Mutating a nanobody against a bacterial methyltransferase small domain protein

The target is a bacterial methyltransferase small domain protein: MTEQFAVWTENDAEQSARWGSTSNAPVPKRIVVADDTMKADDAYRLACEGTALLWRGDFQNARQLSKAVASRIDRKPRRASEDPAKAFHLHRQTQGRRAQILGMLLIPLDADLSIPLRRAPDAQVALTEAFGITGEPSVRSLRDILGAIGAHEWHRKGVFIEALDARVHPAFGVFSPVRGEYVDLVASAPLPSTESAFDIGTGTGVLAAVLAQRGVKAVTATDQDPGHCNALVATSRGLATAIR

The starting binder is a nanobody, numbered sequentially along its chain: EVQLVESGGGLVQPGGSLTLSCAASGFTVSSYYNAWYRQAPGKKRELVAGIKKDGSTLYMDSVKGRFTISRDNAKNSVYLQMNSLRAEDTAVYYCATLLPSSSRGGGFGGRKLLWGQGTLVTVSS

This is the structural model for those sequences.
């Protein structure tokens, strides 16, 4: 894989650092430095234009800014469709744009994957598990970092899935957002058959496990990401057995 | 010239103990973050333990309670005490220190890890 570098001007000098992305997003072509004075409306406008913000302010304020940008994205009207296939396509398109915009808030990482910002969490273990160590400073989106921290907590403690009455232990990179609404729909939707099912893009295998718990005799779970398959090994013993 | 030299690796039985040492030259260990990493065959290099400039420590979950990182400022050295060793602890262990880089981006995260050569620990009957 070709290594990419984020490049920006700071204090009248060109700066660079390795670019990292869990989703293999391309390095942003335009990056400006931002801090605690950044207004949410300006951050939203810049992110929509494809200008990334390299954060130099307080880490918790970056989280608040990200939430404020998400609120602005979510206030836009969305088209509804009664055609289930079209409604699904429109939903994925909206979520892809949302991820792109929120992916424009960037966090600096030291070579040991510590976050050199005020009030940053002590996340070196979580980030090393998720991203691997290269020994070089880097830049990643806040979304990647929060995802890695969340995945680490989920891997250690497990996430209780009410529909399964069980805990699952996802690894990082496999964590596709397990939205409760999707899990609840799969748990309650009428099943045309219990003989077999496919779970395309299984992520942590949670949806496949729900189908197995509902009596589907054979569930074939697929995923393009090799790390997603490893998450099934990390799930609770009972849940991992059900997914098979 | 800055350097880290590990020692103390070897063959040890399960349940046994081993102490790894990392001697630093060209800089003062207490001024920087120091860590031990390990790499088992076919696996990614992973963080085992770290000791921060202020002396606070961190550990990966699987070694917590069994391993202890420390440093001796008089000897300019970092140590990893490994107790209750298991077969899964078999790996090459690397000492690392986070040092300033003379090139890019100092304050934003321009520091780089200086690595030692590694020392092999084998836990086997």
């Amino acid at each position: 894989m070709t290594e990419q570098f984020a490049v920006w001007t700071e204090n009248d000098a060109e700066q660079s650092a390795r670019w990292g992305s869990t989703s293999n997003a391309p390095v942003p072509k335009r990056i400006v430095v931002a801090d605690d004075t950044m207004k949410a409306d300006d951050a939203y406008r810049l992110a929509c234009e494809g200008t990334a913000l390299l954060w130099r302010g307080d880490f918790q304020n970056a989280r608040q800014l990200s939430k404020a940008v998400a609120s602005r994205i979510d206030r836009k009207p969305r088209r509804a469709s009664e055609d289930p296939a079209k409604a699904f396509h429109l939903h994925r398109q909206t979520q892809g744009r949302r991820a792109q915009i929120l992916g424009m808030l960037l966090i600096p990482l030291d070579a040991d994957l510590s976050i050199p910002l005020r009030r940053a969490p002590d996340a070196q273990v979580a980030l090393t598990e998720a991203f691997g160590i290269t020994g070089e400073p880097s830049v990643r989106s806040l979304r990647d970092i929060l995802g890695a921290i969340g995945a680490h907590e989920w891997h250690r403690k497990g996430v209780f899935i009410e529909a399964l009455d069980a805990r699952v232990h996802p690894a990082f990179g496999v964590f596709s957002p397990v939205r409760g609404e999707y899990v609840d729909l799969v748990a309650s939707a009428p099943l045309p058959s219990t003989e077999s099912a496919f779970d395309i893009g299984t992520g942590t295998g949670v949806l496949a496990a729900v189908l197995a718990q509902r009596g589907v005799k054979a569930v074939t779970a697929t995923d393009q990401d090799p790390g997603h398959c490893n998450a099934l090994v990390a799930t609770s013993r009972g849940l991992a057995t059900a997914i098979r | 010239e800055v350097q880290l030299v590990e020692s103390g690796g070897g063959l040890v039985q399960p349940g046994g103990s081993l102490t790894l040492s990392c001697a630093a030259s060209g800089f003062t260990v207490s001024s920087y973050y120091n860590a031990w990493y390990r790499q088992a065959p076919g696996k990614k290099r992973e963080l085992v333990a770290g000791i921060k400039k202020d002396g606070s420590t961190l550990y990966m979950d699987s070694v917590k309670g069994r391993f202890t990182i420390s440093r001796d400022n008089a000897k300019n050295s970092v140590y990893l005490q490994m107790n209750s060793l298991r077969a899964e602890d078999t790996a090459v262990y690397y000492c690392a220190t986070l040092l300033p880089s003379s090139s890019r981006g100092g304050g934003f995260g321009g520091r780089k890890l200086l690595w030692g050569q590694g020392t092999l620990v084998t836990v086997s009957s």

All structures and binding outcomes here are in silico predictions from a model, not measurements.

What happens with L58→N, at a CDR2 leucine that only grazes target D122, Q124 and V125?

Prediction: The mutant is superior by the score and becomes the current lead. N58 hydrogen-bonds to target D122 and Q124, suggesting that a small amide suits this polar patch better than a hydrocarbon does.

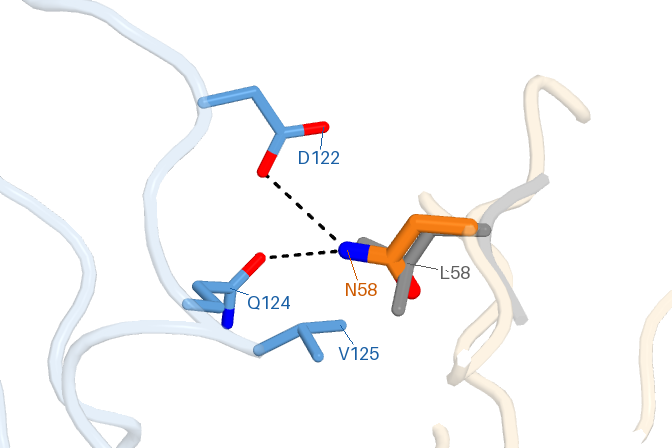
L58→N, with the old side chain in gray, the new one in orange and target D122, Q124 and V125 in blue. Dashes in these pictures mark polar contacts in a single prediction; the text goes by what most predictions agree on, which may be fewer bonds.

In CDR3, G106 lightly brushes target W8, Q15, S16 and R56. What does G106→N do?

Prediction: Predicted binding is essentially unchanged, and the glycine stays. N106 merely skims target Q15, apparently finding no firm partner for its amide.

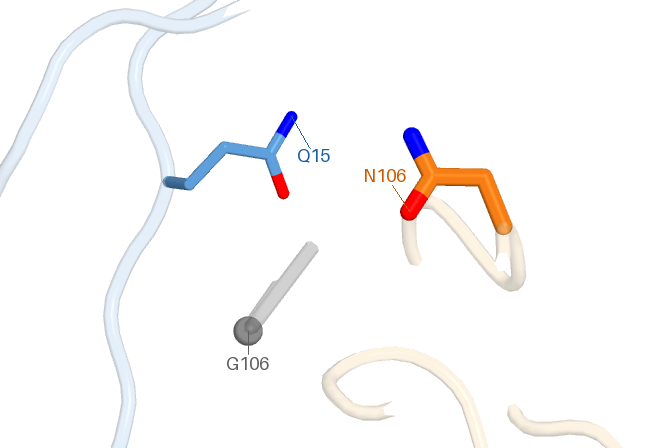
G106→N near target Q15, with the old binder overlaid on the new pose.

What if that same loosely touching glycine takes a large ring, with G106→W?

Prediction: This mutant underperforms the current lead in silico. W106 rests against target F5, but binder F108 leaves target P137, and binder K44 loses its hydrogen bond to the target E129 backbone. The bulky ring may disturb how the loop sits.

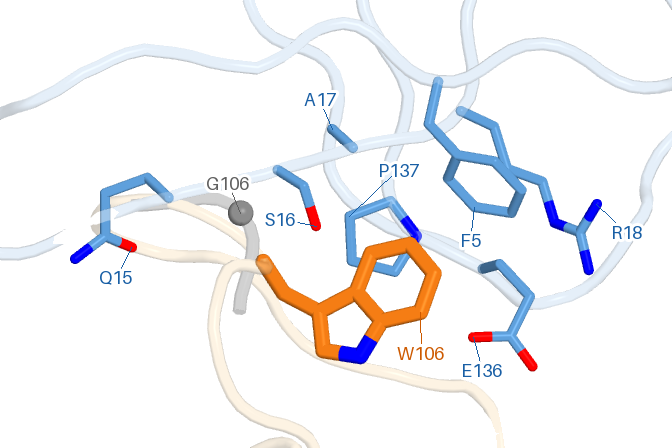
G106→W with target F5, Q15, S16 and P137 among the surrounding residues.

Further along CDR3, F108 nestles against target A17, R56, P108, L109, P137 and V139, while K112 lies against target E136 in a salt bridge. How does F108→L + K112→G fare?

Prediction: Predicted affinity is lower. L108 lies against target E10 and Q15 instead, its backbone hydrogen-bonding to target R56, and G112 cannot form the bridge. Leaving the largely nonpolar patch is a plausible cost, though the two effects cannot be separated.

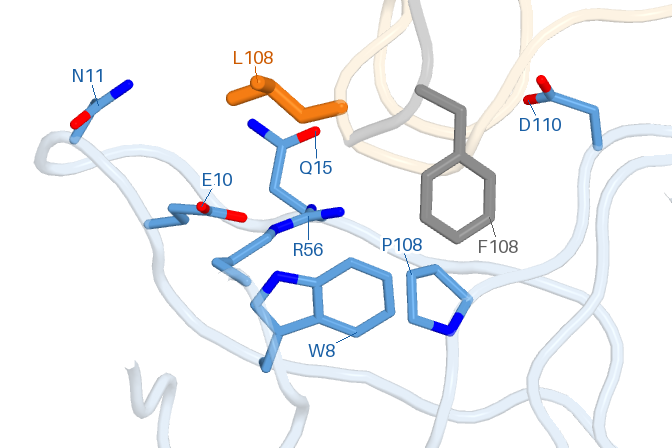
F108→L among target W8, E10, Q15, R56 and P108.

Binder N58 hydrogen-bonds to target D122 and Q124. What follows from N58→Y?

Prediction: Predicted binding is far weaker. Y58 leans on target V125 and makes neither bond. As with the original leucine, a larger, more hydrophobic side chain seems a poor substitute for the amide.

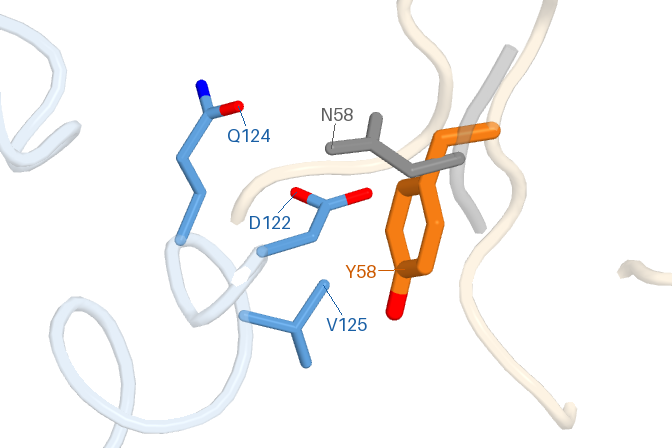
N58→Y beside target D122, Q124 and V125.

Also in CDR2, K52 forms a salt bridge with target D122. How does K52→R, which keeps the charge, compare?

Prediction: It is far inferior by the score, and the model cannot place the binder reliably, so no new contacts can be read. Perhaps arginine's longer reach and broader tip do not fit where lysine does.

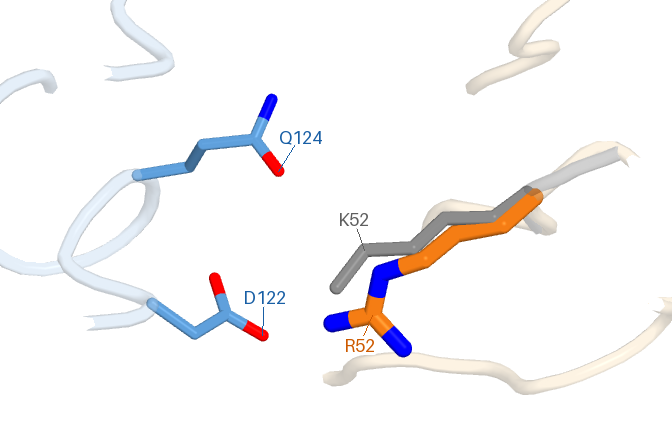
K52→R overlaid on the earlier pose, beside target D122 and Q124.

What about N58→Y + G106→F, replacing both the asparagine bonded to target D122 and Q124 and the glycine near target W8, Q15, S16 and R56?

Prediction: Predicted affinity is much lower. Y58 again trades hydrogen bonds for contact with target V125, and F106 hardly reaches target Q15. N58→Y causes a large drop alone, so it could account for this one.

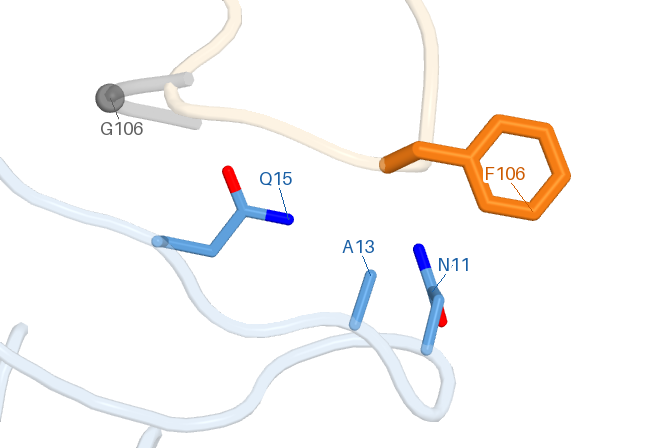
G106→F near target N11, A13 and Q15, with the old binder overlaid on the new pose.

In CDR3, G105 skims target Q15 and S16, and the G107 backbone hydrogen-bonds to target R56. Where does G105→N + G107→Y land?

Prediction: The pair is inferior by the score. Y107 settles against target W8, P108, L109 and P137 and hydrogen-bonds to the backbone of target L109 and D110, while N105 just grazes target S16. Binder K44 loses its bond to target E129. The added contacts do not explain a decline; the loop may need the backbone freedom of glycine.

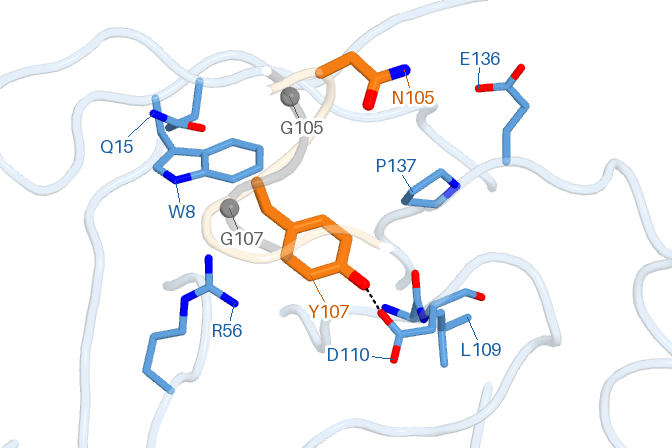
G105→N + G107→Y with target W8, Q15, R56, L109, D110 and P137.

R104, in CDR3, makes only glancing contact with target Q15. What is the effect of R104→L?

Prediction: Predicted binding is weaker. L104 finds no lasting partner, and binder N58 loses its hydrogen bonds to target D122 and Q124. The cost may therefore be indirect, arising from how the whole binder sits.

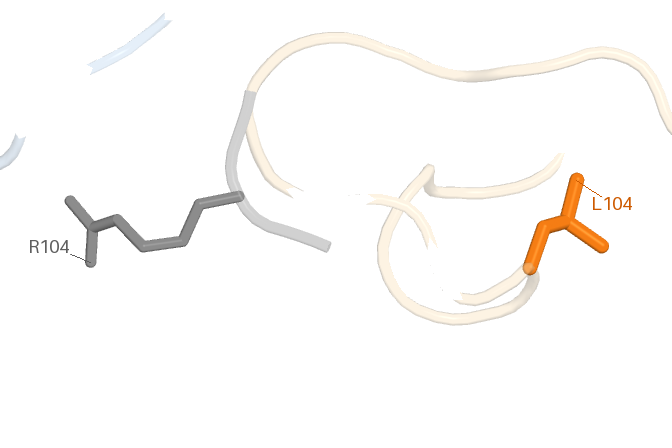
R104→L, with the old binder overlaid on the new pose and no target residue close enough to draw.

Y33, in CDR1, rests on target D112 and hydrogen-bonds to target Q124, while binder K112 pairs with target E136. What comes of Y33→S + K112→V?

Prediction: The mutant underperforms by a wide margin in silico and has no dependable binding pose. Giving up polar contacts in separate loops at once may be too much, but neither mutation can be blamed alone.

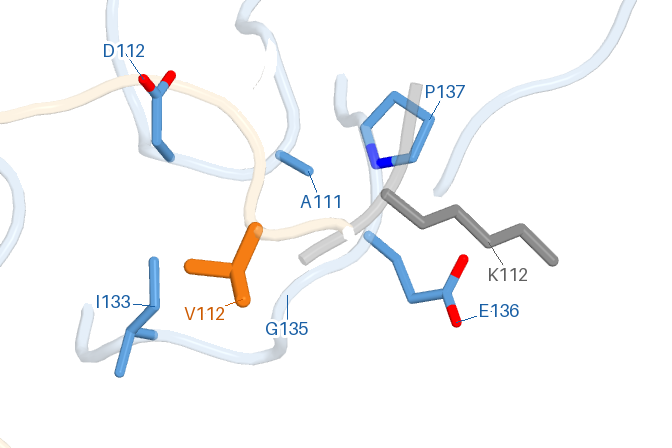
K112→V overlaid on the earlier pose, near target A111, G135, E136 and P137.

Binder G107 bonds through its backbone to target R56, and R111, also in CDR3, forms a salt bridge with target D110. How does G107→N + R111→V turn out?

Prediction: Predicted affinity is far lower, and the binder's placement is too uncertain to show why. Valine offers an aspartate no polar partner, and losing the glycine may restrict the loop; either could contribute.

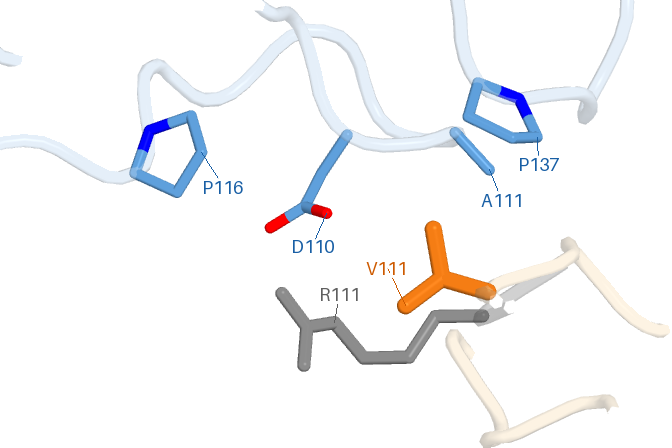
R111→V overlaid on the earlier pose, near target D110, A111, P116 and P137.

Binder F108 sits in the patch that includes target A17, P108, L109 and V139. What does F108→R do on its own?

Prediction: It is inferior to the current lead by the score. R108 holds no stable contact, the pose shifts, and hydrogen bonds from binder K44 and N58 to target E129 and D122 disappear. A positive charge probably suits this mostly nonpolar patch poorly, especially beside target R56.

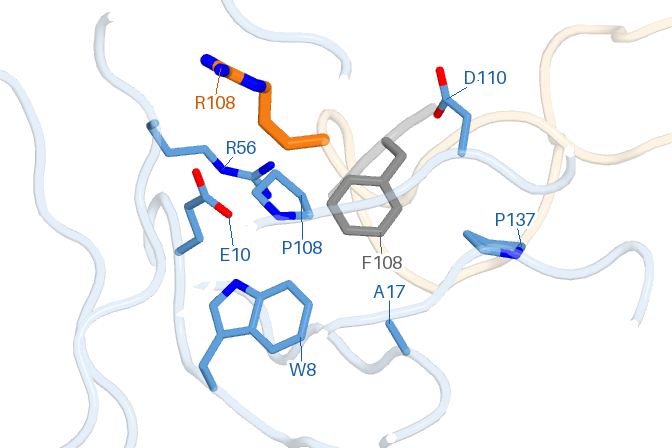
F108→R among target W8, A17, R56, P108 and P137.

And G106→Y + F108→H, which changes that same buttressed phenylalanine along with the glycine brushing target Q15 and S16?

Prediction: Modelled binding is weaker. Y106 only grazes target S16, and H108 makes faint contact with target Q15, S16 and R56. Like leucine and arginine, histidine fails to reproduce the phenylalanine's packing, though Y106 may share the cost.

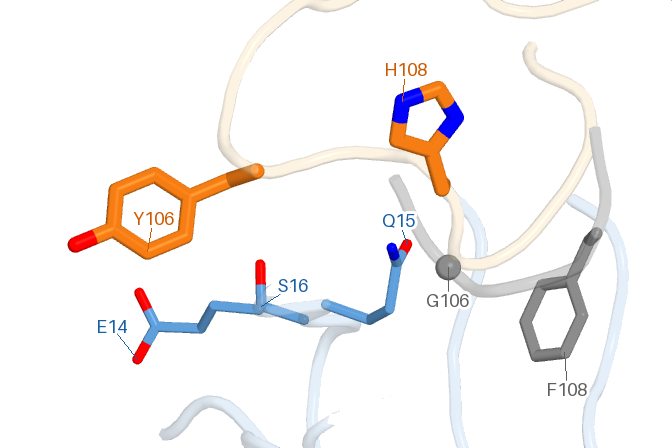
G106→Y + F108→H near target E14, Q15 and S16, with the old binder overlaid on the new pose.

S101, in CDR3, has no consistent contact with the target, and binder K112 bridges to target E136. What is the result of S101→A + K112→Y?

Prediction: This mutant outperforms the current lead in silico and replaces it, so both mutations join L58→N. A101 still has no steady partner, and Y112 lightly touches target A111, G135, E136 and P137. Binder R104 now forms the salt bridge with target E136, and the backbones of binder G109 and R111 gain hydrogen bonds to target S16 and D110. Some contacts go, including the bond from binder N58 to target D122. The benefit may come from a rearranged CDR3, but neither mutation is tested alone.

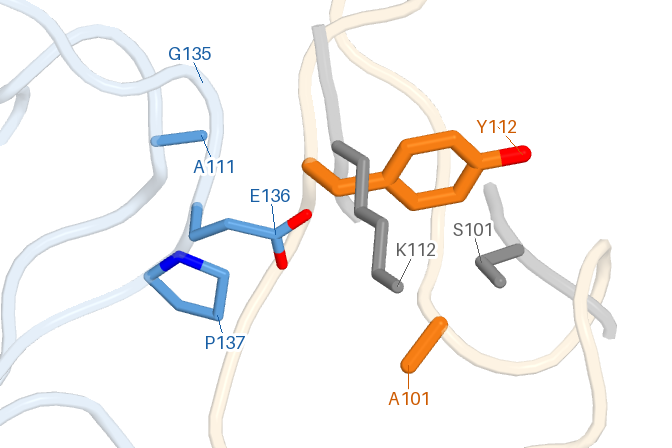
S101→A + K112→Y with target A111, G135, E136 and P137.

Near the ends of CDR3, L98 lies against target D110 and D112, and L113 against target A111, D112, I133 and G135, with a backbone hydrogen bond to that glycine. What happens with L98→K + L113→V?

Prediction: Predicted binding is much weaker, and the model settles on no trustworthy pose. Despite the nearby aspartates, this spot may need leucine's shape more than a positive charge, or valine may be too short to fill its place.

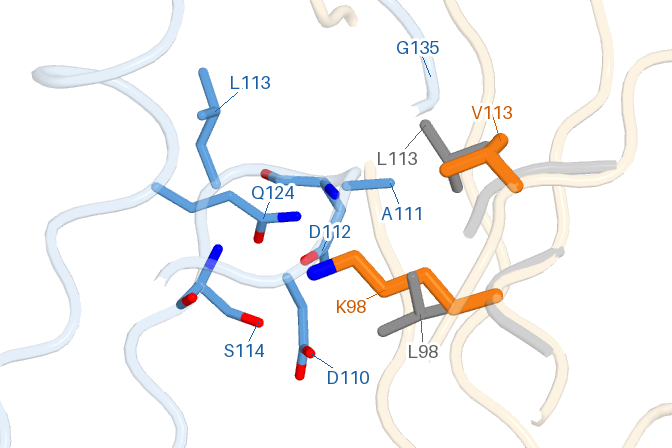
L98→K + L113→V overlaid on the earlier pose, near target D110, A111, D112 and G135.

Binder Y33 now rests on target D112 and Q124, hydrogen-bonding to the latter. Binder R111 has its salt bridge with target D110 and backbone bonds to target D110 and A111. How does Y33→S + R111→N compare?

Prediction: Predicted affinity is higher, and the mutant becomes the current lead. S33 scarcely reaches target D112, while N111 keeps the backbone bonds and replaces the salt bridge with a hydrogen bond to target D110. Binder N58 regains target D122 and meets V125, and binder G107 gains a backbone bond to target S16, although binder L113 loses its bond to target G135. Asparagine seems able to serve the aspartate without a charge. Y33→S also appears in a far inferior mutant, so its own contribution is unclear.

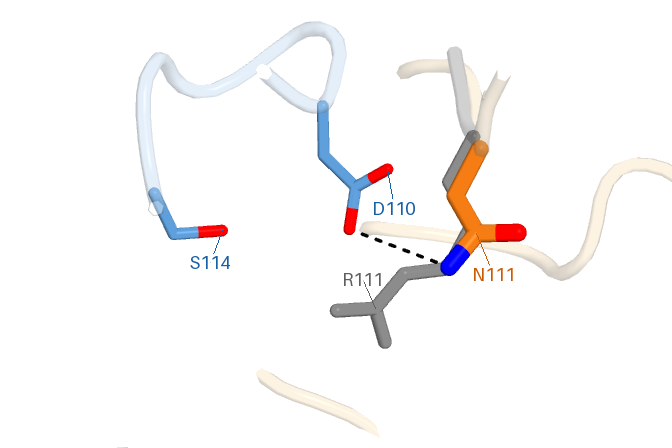
R111→N beside target D110 and S114.

The best design overall carries Y33→S + L58→N + S101→A + R111→N + K112→Y, has a confidently modelled interface and is far superior to the start by the score: EVQLVESGGGLVQPGGSLTLSCAASGFTVSSYSNAWYRQAPGKKRELVAGIKKDGSTNYMDSVKGRFTISRDNAKNSVYLQMNSLRAEDTAVYYCATLLPASSRGGGFGGNYLLWGQGTLVTVSS

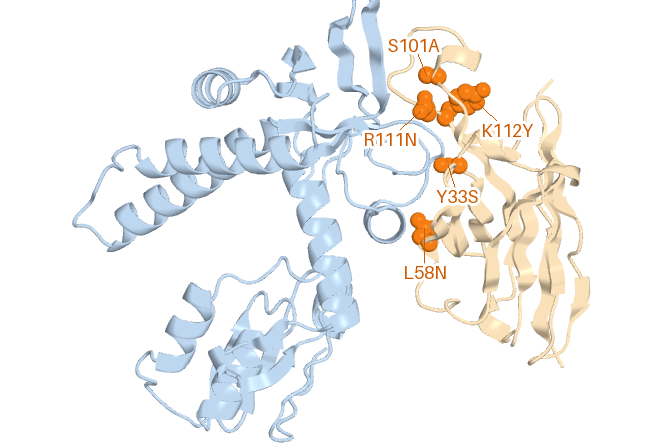
The final complex, with the target in pale blue, the binder in pale orange and the side chains changed from the start as orange spheres.

What, then, does this target want from a binder? The predictions favor short-range polar contacts around target D122 and Q124: lysine at binder position 52 and a small amide at 58. The framework supplies packing that no mutant tests, with Y37, R45 and W115 on target I133, L47 on target Q124, V125 and T128, and D61 on target R156.

In CDR3, they favor leucines at 98 and 113 against the target's D110 to D112 loop and a hydrogen-bond donor at 111 for target D110, though this evidence comes from paired mutations. They also favor arginine at 104, which ends up bridging to target E136, and the glycines at 107 and 109 bond to the backbone of target S16. Phenylalanine at 108 is preferred in every comparison made, although it is not among the main final contacts. Binder Y33 and K112 are replaceable in the right company.

The predictions argue against arginine at 52 or 108, tyrosine at 58, leucine at 104 and bulky rings in the glycine run from 105 to 107. A side chain that gains contacts of its own can still lower predicted affinity, so each mutation is best judged across the whole interface.